Target, tellurite resistance protein TerB: MAGVCAGSPDRNRPDRKKKDEEMSFTDWLKRNVTEARDTMNAEITKFKSKDFLEAVVAGCVLVAYADGNITPEEKQKMMGYMKTSDQLKFFEQGDIIKLFQSYVEKFDFDPTIGTGEVMQVIGKFKGKPQAQLIVRVCCAIGAADGDFSAPEQAVVRRMCSELGLTPSDFGL

Starting nanobody: QLQLVESGGGLVQAGGSMRLSCAASRNPTSYMVGWHRQAPGKQRELVAKILLSFTGYADSVKGRFTISRDNTKNTVYLQMNSLKVEDTAVYYCAATRRRKKEEYWGQGTQVTVSS

Numbering runs sequentially along each chain, not by an antibody scheme. The site centres on the target's acidic D145–S149 loop and its flanking helices. The binder's CDR1 pairs with the backbone of target F148, CDR2 lies against target C139, A140, A143 and F170, and CDR3 forms salt bridges with target D145, D147 and E152. All structures and binding effects here are computed and await testing at the bench.

## Design 1: P28V/G56D/R99K

In the starting binder, P28 (CDR1) has no stable partner and G56 (CDR2) grazes target W28 and V33. R99 (CDR3) makes the salt bridges to target D145, D147 and E152. The combination is worth a look, because it leaves predicted binding about where it was.

The pose shifts, and K99 rests against target D145 and D147 without the bridges, while V28 and D56 make no lasting contact. Keeping a positive charge may soften the loss, or the other mutations may compensate. The start remains the incumbent.

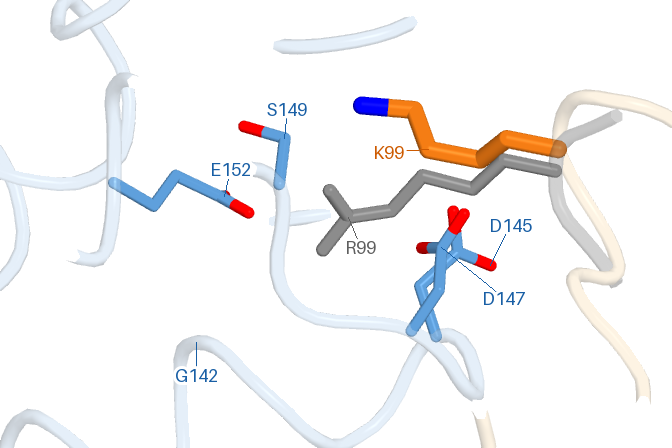
R99K beside target D145, D147 and E152, with the old side chain gray, the new one orange and target residues blue. These views use one predicted model apiece and draw its polar contacts as dashes; only those that persist from model to model count as bonds in the text.

## Design 2: T29V/G56D

T29 in CDR1 leans on target Q153, and G56 brushes target W28 and V33. The verdict on T29V/G56D is improved predicted binding, making this the incumbent.

In a shifted pose, V29 meets target L172 and binder M32 reaches target G146, while D56 has no steady partner. Replacing a hydroxyl with a methyl plausibly suits the neighbouring leucine, but neither mutation is tested alone.

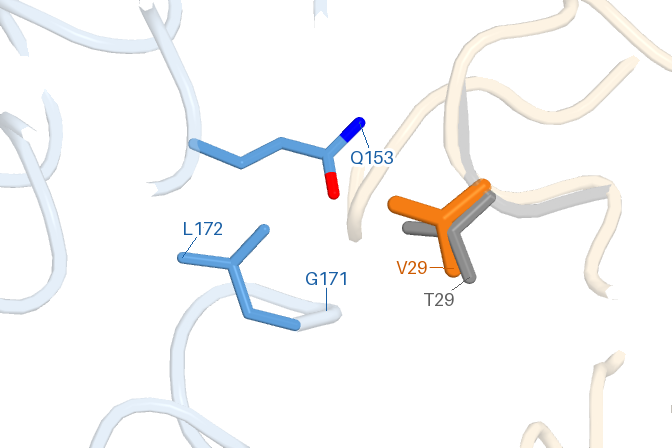
T29V near target Q153, G171 and L172, with the old binder overlaid on the new pose.

## Design 3: S53M

S53 in CDR2 sits against target F170. Flag on S53M: a predicted affinity loss.

Methionine keeps that contact and adds target R136, but the binder moves. Its S30 loses hydrogen bonds to target F148 and Q153, and M32 leaves target G146. In this background, the longer side chain seems to gain reach at CDR1's expense. The incumbent stays.

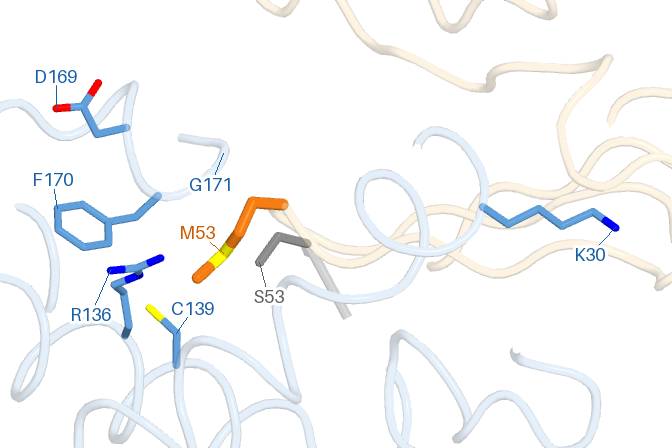
S53M among target R136, C139 and F170.

## Design 4: T96E

T96 in CDR3 only skims target G146. T96E is worth a look, because it improves modelled binding, and it joins the incumbent.

E96 lies near target E21, a like-charge pairing that does not explain the gain. The benefit may come from the adjusted pose, in which binder L51 and D56 touch target W28 and framework N71 hydrogen-bonds to the backbone of target L172.

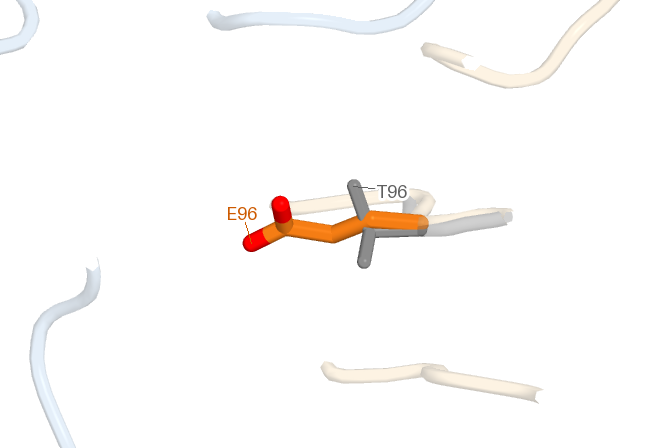
T96E, with no target residue close enough to be drawn.

## Design 5: V29I/S30Y/L52K

V29 contacts target Q153 and L172, S30 hydrogen-bonds to target F148 and Q153, and CDR2's L52 nestles against target C139 and F148. The verdict on V29I/S30Y/L52K is sharply reduced predicted binding.

No reliable pose emerges, and the mutations are dropped. Lysine would bring charge to a nonpolar patch and tyrosine could crowd the backbone pairing, but their effects cannot be separated.

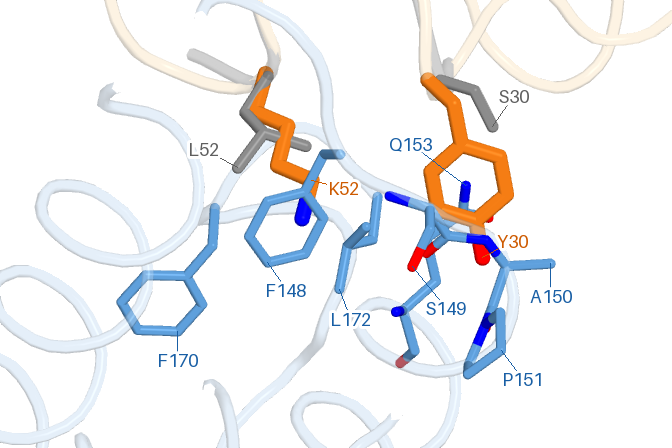
L52K and S30Y overlaid on the earlier pose, near target F148, Q153 and L172.

## Design 6: L51V

L51 in CDR2 spans target W28, A143, G146 and D147. Flag on L51V: a large computed affinity loss.

The variant cannot be placed with confidence, so the incumbent holds. Valine is still hydrophobic, but it is shorter and branches nearer the backbone, so it probably cannot fill the space leucine does.

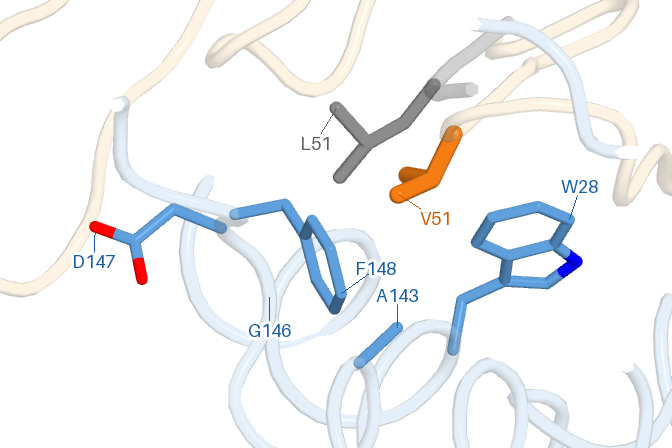
L51V beside target W28, A143, G146 and D147.

## Design 7: F54V/R99K

F54 in CDR2 lies among target W28, N32, R136, C139 and A140, while R99 bridges to target D145, D147 and E152. The pair is worth a look, because it severely impairs predicted binding.

There is no dependable pose, and neither mutation is kept. R99K is tolerated in design 1, so suspicion falls on the lost aromatic ring, although the backgrounds differ.

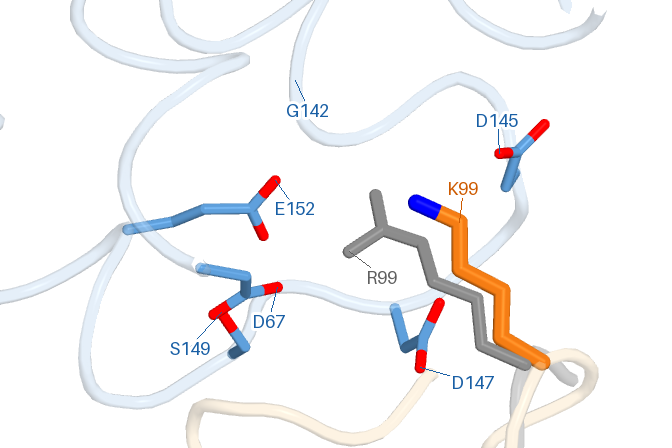
R99K overlaid on the earlier pose, near target D67, D145, D147 and E152.

## Design 8: V29L/T55I/R98H

V29 touches target Q153 and L172, the backbone of T55 (CDR2) hydrogen-bonds to target N32, and R98 (CDR3) forms a salt bridge with target E21. The verdict on V29L/T55I/R98H is much weaker modelled binding.

The pose is too uncertain to assign a cause. Mostly neutral histidine would likely give up the salt bridge, and either other mutation could disturb the fit. The incumbent stands.

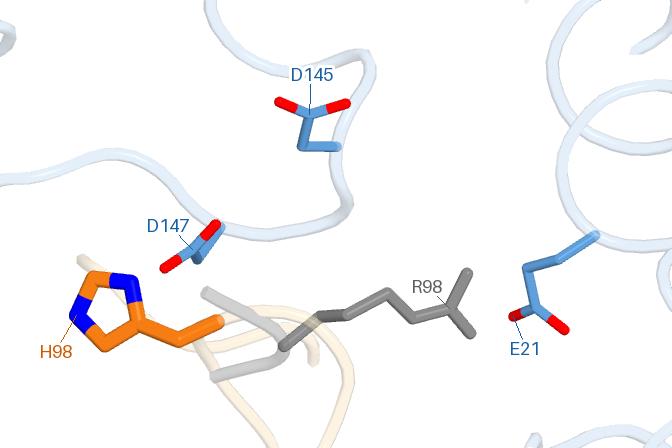
R98H overlaid on the earlier pose, near target E21, D145 and D147.

## Design 9: F54W/R99Q

F54 sits between the target helices carrying W28 and C139, and R99 engages the acidic loop. Flag on F54W/R99Q: a steep fall in predicted affinity.

No convincing complex results, and the pair is discarded. Glutamine removes the charge facing the target's carboxylates, and tryptophan may be too bulky. Either could be responsible.

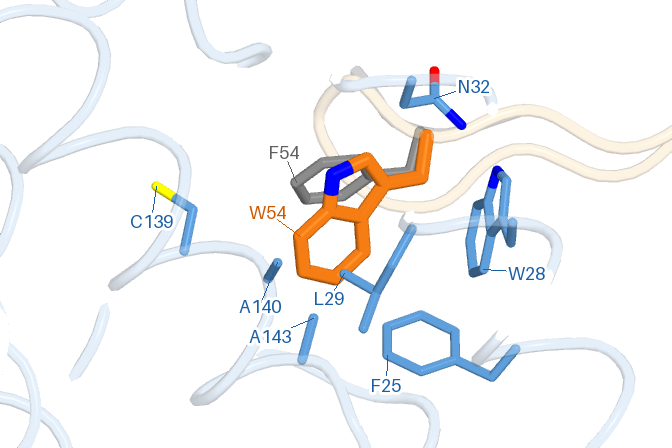
F54W overlaid on the earlier pose, among target W28, N32, C139 and A140.

## Design 10: S53M/R98K/K101G

S53 touches target F170, R98 pairs with target E21, and K101 in CDR3 has no regular contact. This set is worth a look, because it improves computed binding, and it becomes the incumbent.

M53 contacts target R136 and F170, K98 bridges to target E22, and G101 stays free. Binder L51 lets go of target W28. Unlike in design 3, methionine arrives without costing S30 its hydrogen bonds. The CDR3 changes, including the earlier T96E, may help accommodate it, but no single mutation can take the credit.

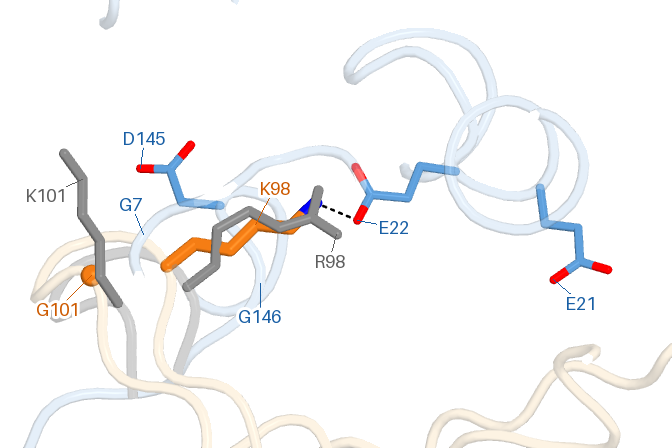
R98K and K101G with target E21, E22, D145 and G146.

## Design 11: R99Y

R99 now forms salt bridges with target D67, D145, D147 and E152, and hydrogen-bonds to the backbone of target G142. The verdict on R99Y is greatly reduced predicted binding.

Tyrosine retains only contact with target D145. The pose shifts, restoring L51's contact with target W28 but breaking hydrogen bonds from S30 to target F148 and Q153. A neutral ring apparently cannot replace a cation in this acidic cluster. R99 stays.

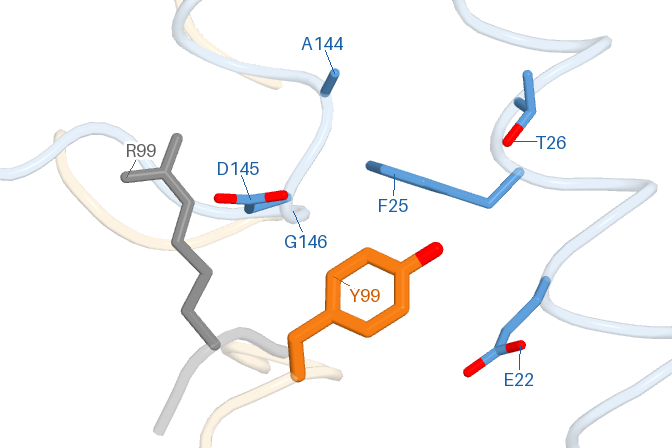
R99Y near target E22, F25 and D145, with the old binder overlaid on the new pose.

## Design 12: M53I/E102W/Y104T

M53 rests on target R136 and F170. In CDR3, E102 has no stable partner and Y104 grazes target V4. Flag on M53I/E102W/Y104T: a major loss of expected affinity.

Without a trustworthy pose, contacts offer no explanation. Branched isoleucine may fit poorly, or the other mutations may reshape CDR3. None is carried forward.

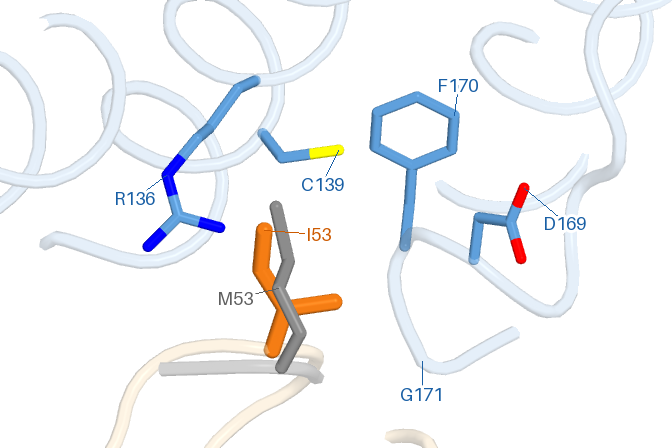
M53I overlaid on the earlier pose, beside target R136, C139 and F170.

## Design 13: L52I

L52 fits against target C139, F148 and L172. L52I is worth a look, because merely moving a methyl group strongly impairs predicted binding.

Isoleucine keeps target C139 and F148 but loses L172. The pose shifts, and a new hydrogen bond from the K98 backbone to target D147 does not make up the difference. This patch seems to select for shape as well as hydrophobicity, and leucine stays.

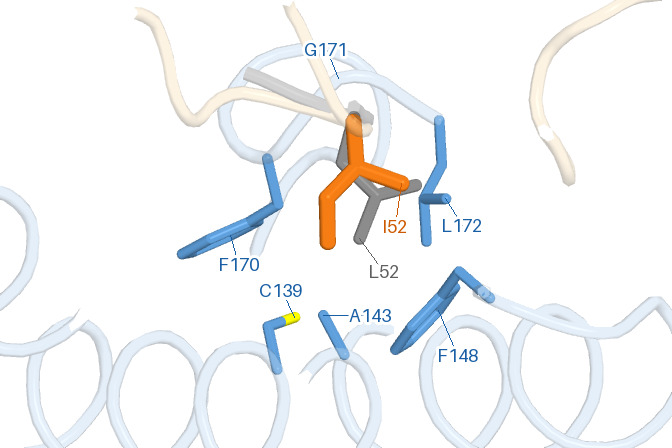
L52I among target C139, F148 and L172.

## Design 14: R97H/E103Y

In CDR3, R97 lies against target D147 and E103 brushes target G3 and V4. The verdict on R97H/E103Y is essentially unchanged modelled binding, so the incumbent remains.

H97 still touches target D147, and Y103 skims target R13. As the pose shifts, K98 gains contacts with target G146 and D147, while R99 loses its hydrogen bond to target G142. These changes may roughly cancel.

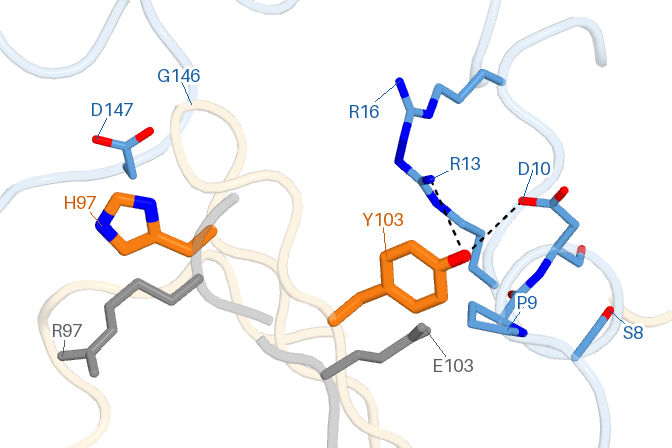
E103Y and R97H with target D10, R13, G146 and D147.

## Design 15: L52S/E102H

L52 covers target C139, F148 and L172, whereas E102 makes no lasting contact. Flag on L52S/E102H: a large predicted affinity loss.

The binder finds no well-defined position, and the incumbent is retained. Small, polar serine probably leaves the nonpolar patch unfilled, consistent with the sensitivity seen for L52I, though E102H may contribute.

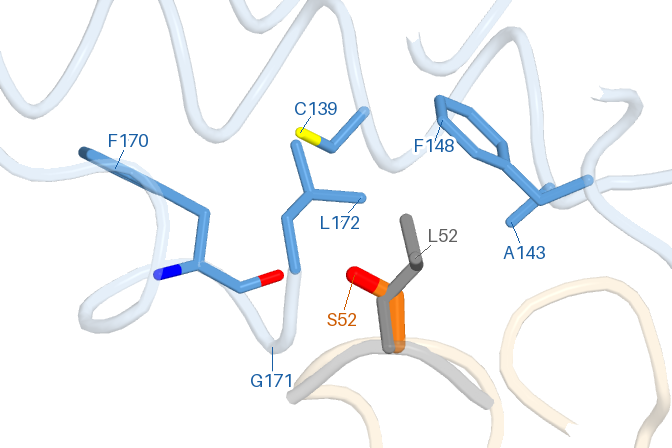
L52S overlaid on the earlier pose, near target C139, F148 and L172.

## Final design and lessons

The best is design 10, which carries T29V/S53M/G56D/T96E/R98K/K101G. It is predicted to bind far better than the start, with moderate confidence in the modelled interface.

Final sequence: QLQLVESGGGLVQAGGSMRLSCAASRNPVSYMVGWHRQAPGKQRELVAKILLMFTDYADSVKGRFTISRDNTKNTVYLQMNSLKVEDTAVYYCAAERKRKGEEYWGQGTQVTVSS

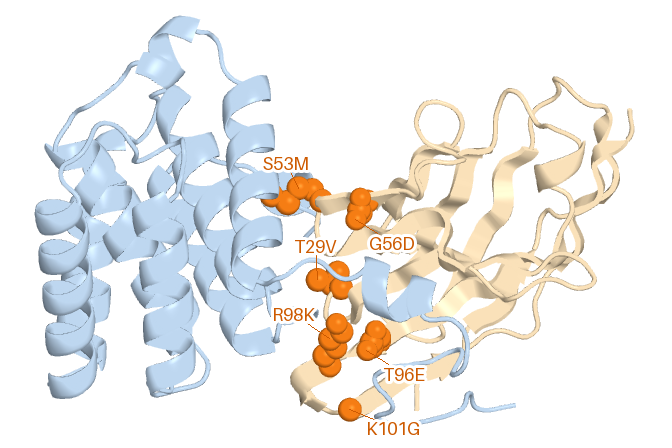
The final complex, with the target pale blue, the binder pale orange and side chains that differ from the start as orange spheres.

Against TerB, the predictions favor a closely fitted hydrophobic CDR2 beside a positive CDR3 anchor. Single mutations give the clearest support to leucine at binder positions 51 and 52, facing target A143 and F148 respectively, and to arginine at 99, facing target D67, D145, D147 and E152. Lysine at 99 is tolerated in one combination. Less direct evidence favors phenylalanine at 54, a small hydrogen-bonding residue at 30, and a cation at 98 near target E21 and E22.

Binder E96 helps, V29 and D56 help as a pair, and M53 depends on its background, while positions 97 and 103 show some latitude. The predictions argue against shortening or rebranching the CDR2 leucines, placing polar residues on their patch, removing the charge at 99, or pulling S30 away from target F148 and Q153.